Scientist: The target is the VapC45 PIN like domain-containing protein from Cytophagales.
Target sequence: MPILLLDENLPKKLKYRFGEGYDVTTVPERGWSSLKNGELLKAMHDAGIEFLITADKNLSYQQNYQKLGIKLIVLNTVDNQYEFVLPFVPKIKALFGQDIIQDYNWIDL
Starting nanobody sequence: QVQLVESGGGLVQVGGSLRLSCVVSGSVSSIYGMGWYRQAPGKRREMVADIYIFDVTEYAGSVKGRFTISRDNAKKTSYLQMNNVKPEDTGVYYCRLETDGIYWGQGTQVTVSS

The predicted pose of the binder on its target:
């Protein structure tokens, strides 16, 4: 069962839309809202959380997420409000139907 | 007050077709998504199909290729076209609306018979 972390700029109620087979948590729920990206990735590694869902398109250029065993799921959304990010949920779930999940995943609608 | 009214349920023969409709009445702000869920006796309610803004759709694996969800925003209506139905499609079908909250219809019975 994949364990997914929603980045703090994504609406937290999105976590309830993944359904069975996913363990979804959020940055605020973990108490990690004060952590900068490098600190966040370290905290994820230490907690055994492999997947970060984010709209931050620059994270992959700024951090060595691969060394920490983190896979990025980057949402190409026009707006971080719930109604705009909700359609990404089935697209994210489709990654987990594949045999191999890349370290960097760019998601379009 | 938001209400969801399902229609189109009933008896259908194996391999046949049925179309379910769900009309949203009342004052709603924005519709983020509409969907169809089903429940057979002794089982939990399961997703059948969802449709979101930009017409992004999701289907349960068991119905993919046979069922089609669609919507008419002007009529605040969703449709579930059920083709090539199987006995395992029998159950109560519930309309689901996601807006400021989550709303459910009362359900409509679909029974697939040989």
């Amino acid at each position: 069962m994949p364990i997914l972390l929603l980045d703090e700029n994504l609406p937290k109620k999105l976590k309830y839309r993944f359904g069975e087979g996913y363990d979804v948590t959020t940055v605020p729920e973990r108490g990690w809202s004060s952590l900068k990206n490098g600190e966040l990735l370290k905290a994820m590694h230490d907690a055994g959380i492999e997947f970060l869902i984010t709209a931050d398109k620059n994270l992959s250029y700024q951090q060595n997420y691969q060394k920490l065993g983190i896979k990025l799921i980057v949402l190409n959304t026009v707006d971080n409000q719930y109604e705009f990010v909700l359609p990404f949920v089935p697209k994210i779930k489709a990654l987990f139907g594949q045999d191999i999940i890349q370290d960097y995943n760019w998601i379009d609608l | 007050q938001v209400q969801l009214v399902e229609s189109g349920g009933g008896l259908v023969q194996v391999g046949g077709s049925l179309r379910l409709s769900c009309v949203v009445s009342g004052s709603v702000s924005s519709i983020y998504g509409m969907g169809w869920y089903r429940q057979a006796p002794g089982k939990r309610r399961e997703m059948v199909a969802d449709i979101y803004i930009f017409d992004v759709t999701e289907y349960a694996g068991s119905v993919k290729g046979r069922f089609t969800i669609s919507r008419d925003n002007a009529k605040k209506t969703s449709y579930l076209q059920m083709n090539n139905v199987k006995p395992e499609d029998t159950g109560v079908y519930y309309c689901r609306l996601e807006t400021d909250g989550i709303y459910w219809g009362q359900g409509t019975q679909v029974t697939v018979s040989s």
Poses and outcomes alike are computed from a model of the interface; none of them is measured. The first step makes three mutations together in CDR2 of the nanobody: Y to F at position 52, F to L at position 54 and V to F at position 56. What happens?

Colleague: A large predicted loss, so the starting design stays the running best. Before the change, the binder's Y52 hydrogen-bonds to the target's R17 and lies against its L86, P87 and P90. F54 covers the target's F84 and L109, and V56 sits on P87 and L109. The model finds no pose it trusts for the triple mutant, so the new contacts are unknown. Crowding from the larger ring at 56 is one possible reason, but the three mutations can't be told apart here.

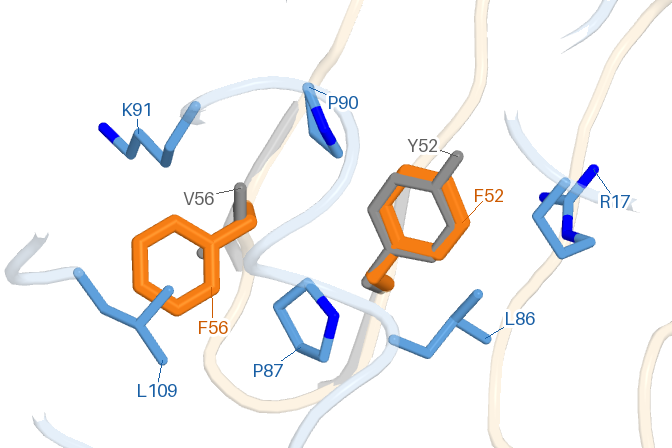
Y to F at position 52 and V to F at position 56, laid onto the earlier design's pose, with the old side chains in gray, the new ones in orange and the target's R17, L86, P87, P90, K91 and L109 in blue. These views use one predicted model apiece and draw its polar contacts as dashes; a bond that most other predictions lack is treated as absent in the text.

Scientist: The next step is a single mutation in CDR3, E to V at position 98. Does the nanobody need that acid?

Colleague: It seems to: this is a large predicted loss, and the running best doesn't change. E98 forms a salt bridge with the target's R17, and it also hydrogen-bonds to Y82 and rests against it. Valine can do neither polar job, which probably explains much of the drop. The mutant has no reliable pose to check that against.

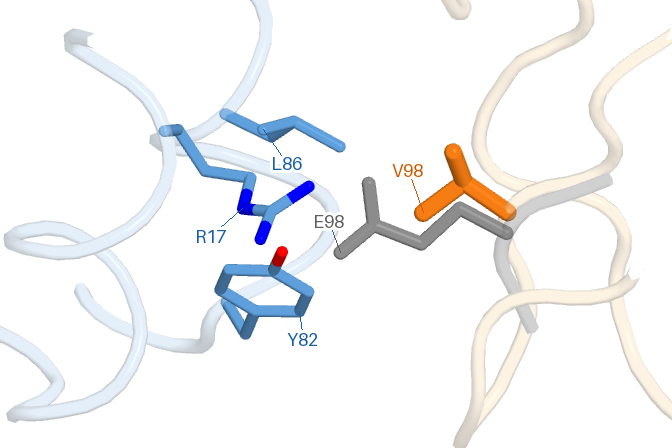
E to V at position 98, with the target's R17, Y82 and L86.

Scientist: Also in CDR3, the binder's R96 sits near the target's R17, positive beside positive. What does R to Q at position 96 do?

Colleague: It brings another large predicted loss, and R96 stays. On charge alone, a neutral glutamine should ease the repulsion, so the listed contacts don't explain this result. R96 may do something useful that they don't capture. The glutamine version has no dependable pose, which leaves the question open.

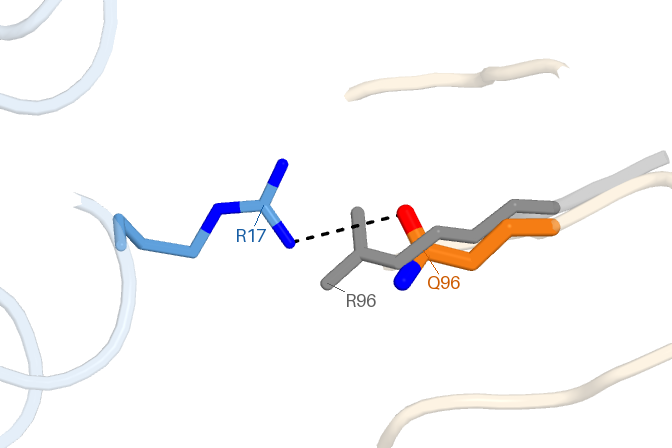
R to Q at position 96, with the target's R17.

Scientist: Back to CDR2, with Y to K at position 52 on its own. How does lysine fare in place of the tyrosine?

Colleague: Badly, with a large predicted loss; the running best keeps Y52. The tyrosine offers a ring to the target's L86, P87 and P90 and a hydrogen bond to R17. Lysine has no ring and carries the same charge as R17, so it is likely a poor match for this patch. Its own contacts can't be read, because the model doesn't settle on a pose.

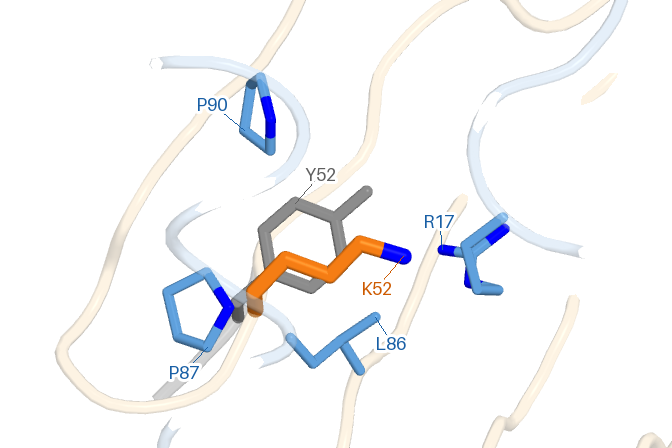
Y to K at position 52, laid onto the earlier design's pose, with the target's R17, L86, P87 and P90.

Scientist: Now F to L at position 54 by itself. Leucine is still greasy, so is that enough?

Colleague: Not according to the model: there is a plain predicted loss, smaller than the ones before it, and F54 is kept. The phenylalanine lies over the target's F84 and L109. Leucine is smaller and has no aromatic ring, so it probably covers those two residues less well. No trustworthy pose shows where it ends up.

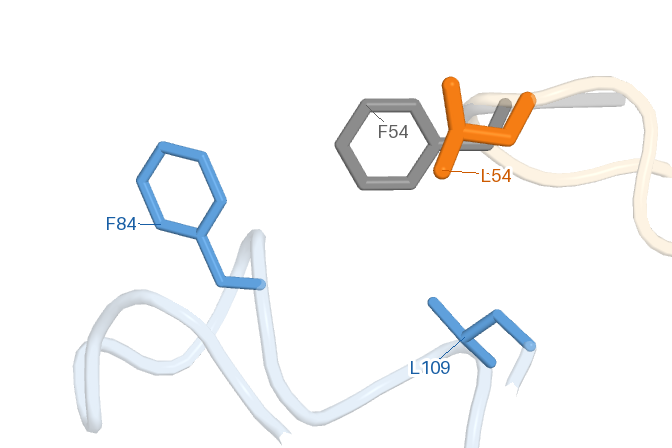
F to L at position 54, with the target's F84 and L109.

Scientist: Next door in CDR2 is a subtle swap, I to L at position 53. The two side chains are the same size and differ only in where they branch. Does it matter?

Colleague: It gives a plain predicted gain, and L53 is carried forward in the new running best. The contacts don't explain why. I53 touches the target's E83, F84 and P87, while L53 keeps only E83. Elsewhere in the new pose, the binder's Y52 still lies on L86, P87 and P90 but no longer shows its hydrogen bond to R17, and D50, which had a salt bridge with R17, now only grazes it.

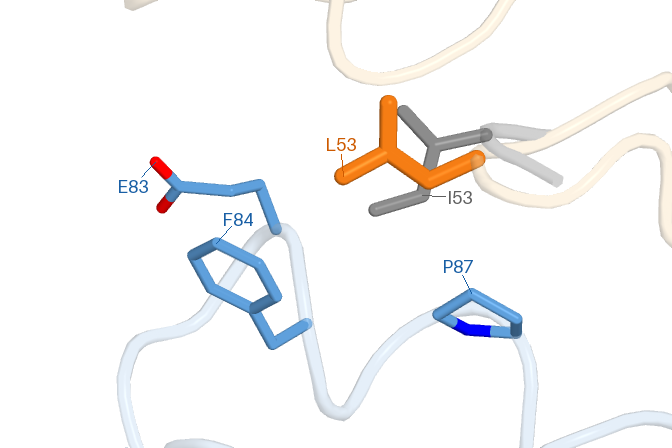
I to L at position 53, with the target's E83, F84 and P87.

Scientist: On that background, three CDR2 mutations come together: Y to L at position 52, L to Y at position 53 and V to P at position 56. Can the ring move over by one position?

Colleague: The model says no, with a large predicted loss, and all three are dropped. In the running best, Y52 covers the target's L86, P87 and P90, L53 meets E83, and V56 rests on P87 and L109. Losing the ring at 52 may hurt, but proline at 56 could also disturb the loop, and nothing here separates them. The triple mutant has no reliable pose.

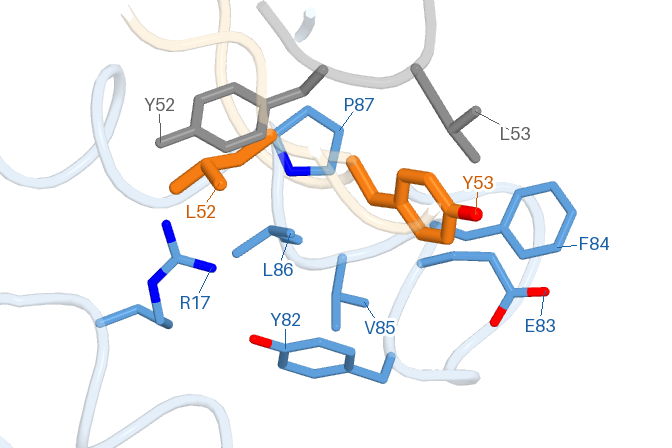
Y to L at position 52 and L to Y at position 53, laid onto the earlier design's pose, with the target's R17, Y82, E83, F84, V85, L86 and P87.

Scientist: What about V to Y at position 56 alone, putting an aromatic ring near the target's P87 and L109?

Colleague: That is a large predicted loss, and V56 remains. Valine is compact and already sits against both of those target residues. Tyrosine is much bigger, so it probably doesn't fit in the same space, though without a confident pose that is only an inference.

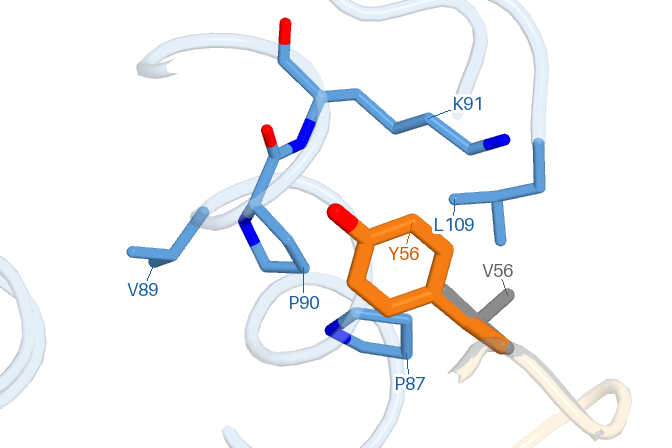
V to Y at position 56, laid onto the earlier design's pose, with the target's P87, V89, P90, K91 and L109.

Scientist: The next step changes the charges: D to Y at position 50 and Y to D at position 52 in CDR2, plus E to Q at position 98 in CDR3. What does the model make of it?

Colleague: It predicts a large loss, so the running best stands. D50 only grazes the target's R17 in this background, Y52 covers L86, P87 and P90, and E98 holds R17 by a salt bridge and also engages Y82. Glutamine at 98 is neutral and can't keep that salt bridge, which may account for part of the loss. The other two mutations could contribute as well, and no pose is clear enough to show how.

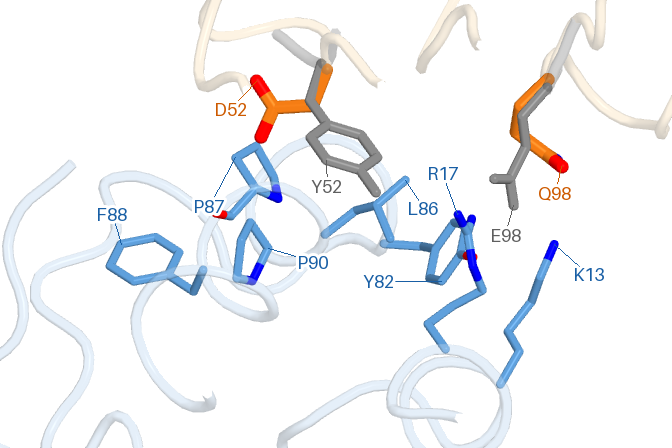
Y to D at position 52 and E to Q at position 98, laid onto the earlier design's pose, with the target's K13, R17, Y82, L86, P87, F88 and P90.

Scientist: Another trio: Y to N at position 52, R to S at position 96 and E to Y at position 98. Could a tyrosine at 98 make up for the acid by stacking on the target's Y82?

Colleague: Not in this combination, which shows a large predicted loss and is set aside. It gives up the ring over the target's L86, P87 and P90, the arginine near R17, and the acid paired with R17. Asparagine is small and polar, likely a weak partner for a greasy patch, but the blame can't be divided. Again, the model offers no firm pose.

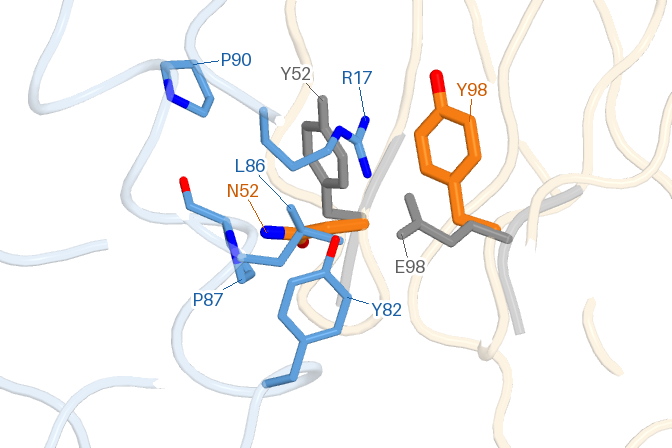
Y to N at position 52 and E to Y at position 98, laid onto the earlier design's pose, with the target's R17, Y82, L86, P87 and P90.

Scientist: Then R to L at position 96 on its own, which swaps the positive charge near the target's R17 for a greasy side chain. Any better than glutamine?

Colleague: No, it is also a large predicted loss, and R96 stays in the running best. Two different neutral side chains now fail here as single mutations, even though each removes a like charge from beside R17. The known contacts still don't say what R96 contributes, and the leucine version has no settled pose.

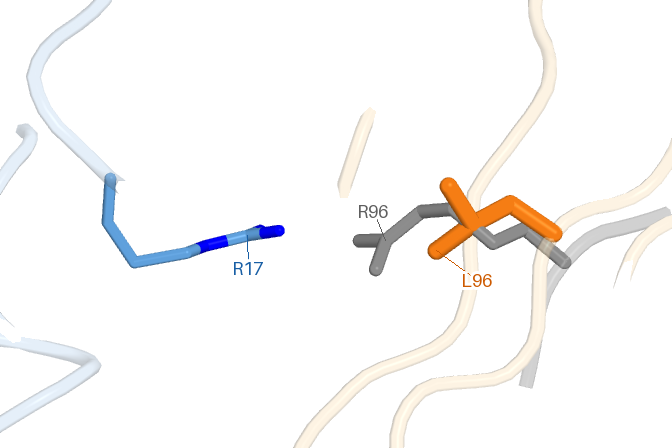
R to L at position 96, with the target's R17.

Scientist: Three greasy replacements in CDR2 now: Y to L at position 52, F to V at position 54 and V to M at position 56. Is general greasiness enough for this surface?

Colleague: The prediction is a large loss, so none of them is kept. Y52 and F54 both present rings, one to the target's L86, P87 and P90 and the other to F84 and L109, while V56 adds contact with P87 and L109. Both rings go at once, which probably costs coverage. Methionine's share is unknown, and so is the mutant's pose.

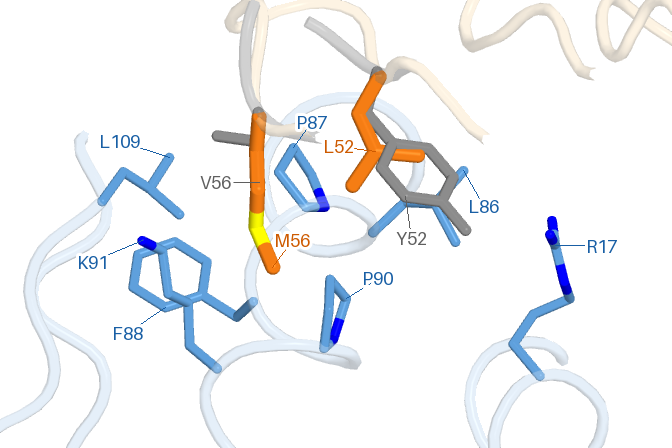
Y to L at position 52 and V to M at position 56, laid onto the earlier design's pose, with the target's R17, L86, P87, F88, P90, K91 and L109.

Scientist: This step reaches into CDR1: Y to G at position 32, with Y to F at position 52 and V to I at position 56. Y32 rests on the target's Y82 and E83, so can the design spare it?

Colleague: There is essentially no predicted change, so the running best isn't replaced. This time the pose is readable. G32 only brushes the target's E83 and L86, but F52 still covers L86, P87 and P90, and I56 still sits on P87 and L109. The binder's Y37 gains a hydrogen bond to R17, and L53 now reaches F84. Those gains may offset what is lost at 32.

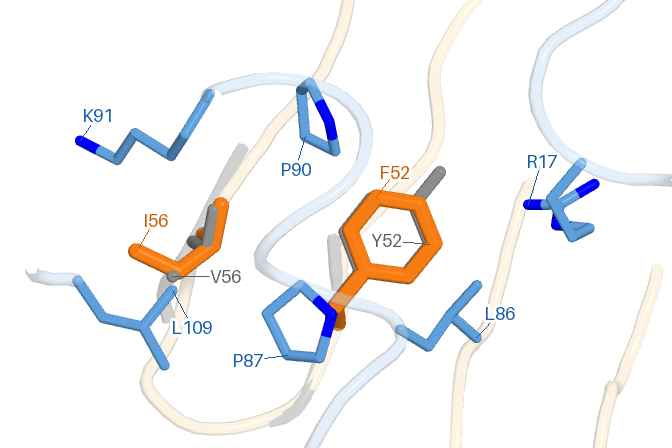
Y to F at position 52 and V to I at position 56, with the target's R17, L86, P87, P90, K91 and L109.

Scientist: Next, two arginines and a trim: Y to R at position 32, Y to R at position 52 and L to V at position 53. How does that go?

Colleague: It is a large predicted loss, and all three are discarded. Y32 rests on the target's Y82 and E83, Y52 on L86, P87 and P90, and L53 on E83. Arginine at 52 puts a charge where a ring met greasy residues, a likely mismatch, but the other two mutations may matter too. The model can't place this variant with confidence.

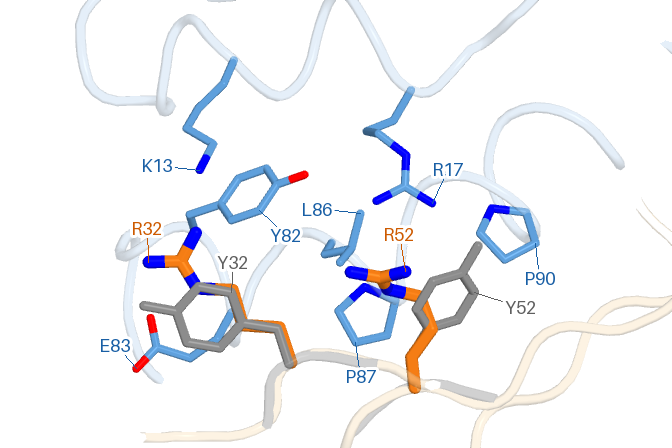
Y to R at position 32 and Y to R at position 52, laid onto the earlier design's pose, with the target's K13, R17, Y82, E83, L86, P87 and P90.

Scientist: Then L to H at position 53, V to I at position 56 and E to Y at position 98, all together?

Colleague: Another large predicted loss, and the running best holds. L53 touches the target's E83, V56 covers P87 and L109, and E98 pairs with R17 and engages Y82. Tyrosine at 98 can't replace the acid's negative charge, a plausible cause, though histidine at 53 isn't ruled out. There is no firm pose to consult.

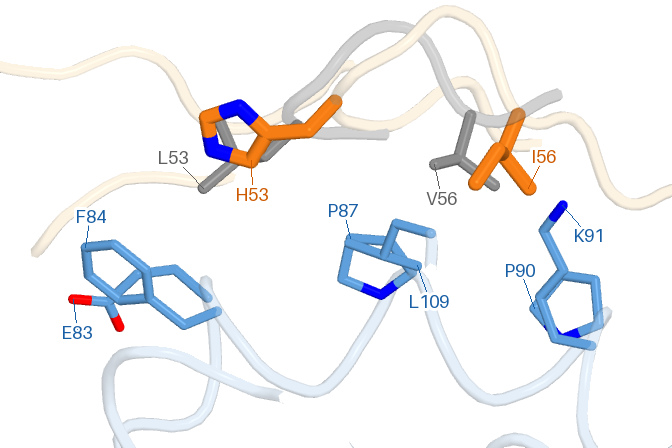
L to H at position 53 and V to I at position 56, with the target's E83, F84, P87, P90, K91 and L109.

Scientist: Y to R at position 32 now stands alone. Might arginine pair with the target's E83?

Colleague: If it does, it doesn't help: the predicted loss is large, and Y32 stays. The tyrosine's contacts are with the target's Y82 and E83. Losing the ring isn't an obvious explanation, since glycine at 32 is tolerated alongside other changes. A long, charged side chain may simply suit this spot poorly, but the pose is too uncertain to tell.

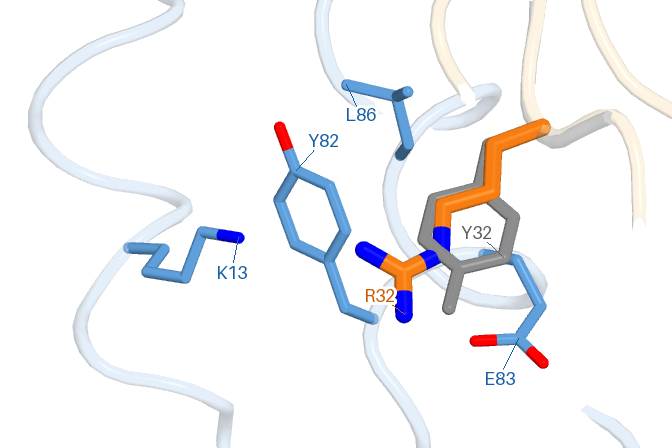
Y to R at position 32, with the target's K13, Y82, E83 and L86.

Scientist: One more trio, spread across the loops: G to S at position 33 in CDR1, Y to F at position 52 in CDR2 and I to V at position 102 in CDR3. What is the outcome?

Colleague: A large predicted gain, and all three mutations are carried forward. F52 keeps the tyrosine's contacts with the target's L86, P87 and P90. S33 just grazes R17 and L86, where G33 had no lasting contact, and position 102 has none before or after. Such small differences don't explain a gain this size, and the credit can't be assigned to any one of the three.

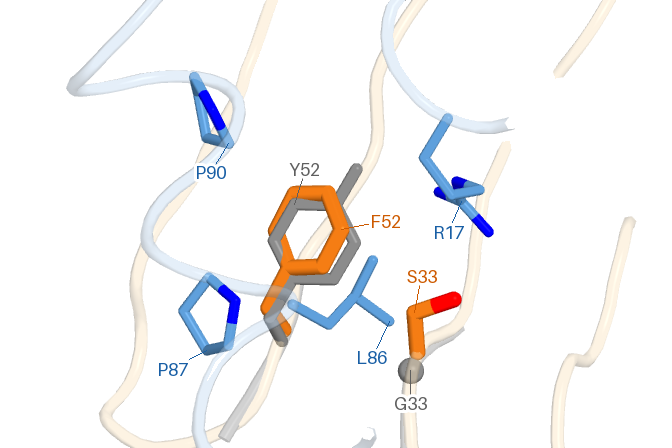
G to S at position 33 and Y to F at position 52, with the target's R17, L86, P87 and P90.

Scientist: So which design finishes as the overall best?

Colleague: That last one. It carries I to L at position 53, G to S at 33, Y to F at 52 and I to V at 102, and its predicted gain over the start is large. The model is only moderately confident in its interface.
Final nanobody sequence: QVQLVESGGGLVQVGGSLRLSCVVSGSVSSIYSMGWYRQAPGKRREMVADIFLFDVTEYAGSVKGRFTISRDNAKKTSYLQMNNVKPEDTGVYYCRLETDGVYWGQGTQVTVSS

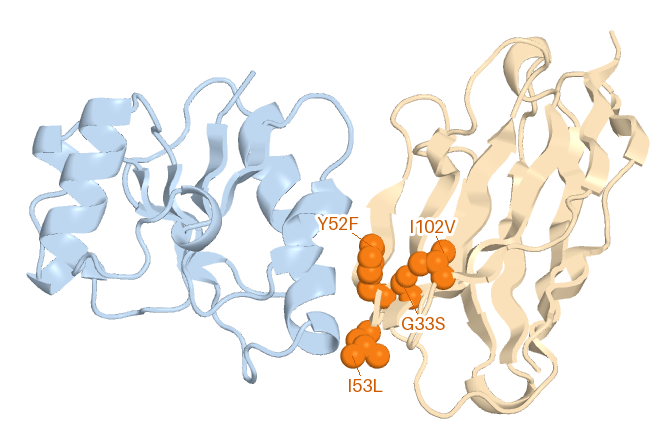
The whole final complex, with the target in pale blue, the binder in pale orange and the side chains that differ from the start as orange spheres.

Scientist: What does this target want from a binder, then?

Colleague: The predictions favor a greasy CDR2 surface flanked by well-placed charges. At binder position 52, they favor an aromatic ring over the target's L86, P87 and P90. Phenylalanine appears in the best design, while lysine fails alone and leucine, asparagine, aspartate and arginine appear only in losing combinations. Position 54 wants phenylalanine against F84 and L109, since leucine alone is worse. Position 56 wants something compact against P87 and L109: valine works, tyrosine alone doesn't, and isoleucine is unresolved, with one neutral combination and one losing one.

Scientist: And the charged positions?

Colleague: Keep glutamate at 98, facing the target's R17 and Y82; valine alone fails, and glutamine and tyrosine appear only in losing combinations. Keep R96 too, even though its role is unexplained, because both glutamine and leucine fail alone. D50 and E58 form predicted salt bridges with R17 and K93 in the final design, so they are sensible to keep, but D50 is changed only within a losing trio and E58 is never tested.

Scientist: That leaves 53 and CDR1.

Colleague: Leucine is favored over isoleucine at 53, for reasons the contacts don't show. At 32, avoid arginine; tyrosine is the safe choice, and glycine is tolerated only in company. Serine at 33 and valine at 102 come with the best design, but their separate value is unknown.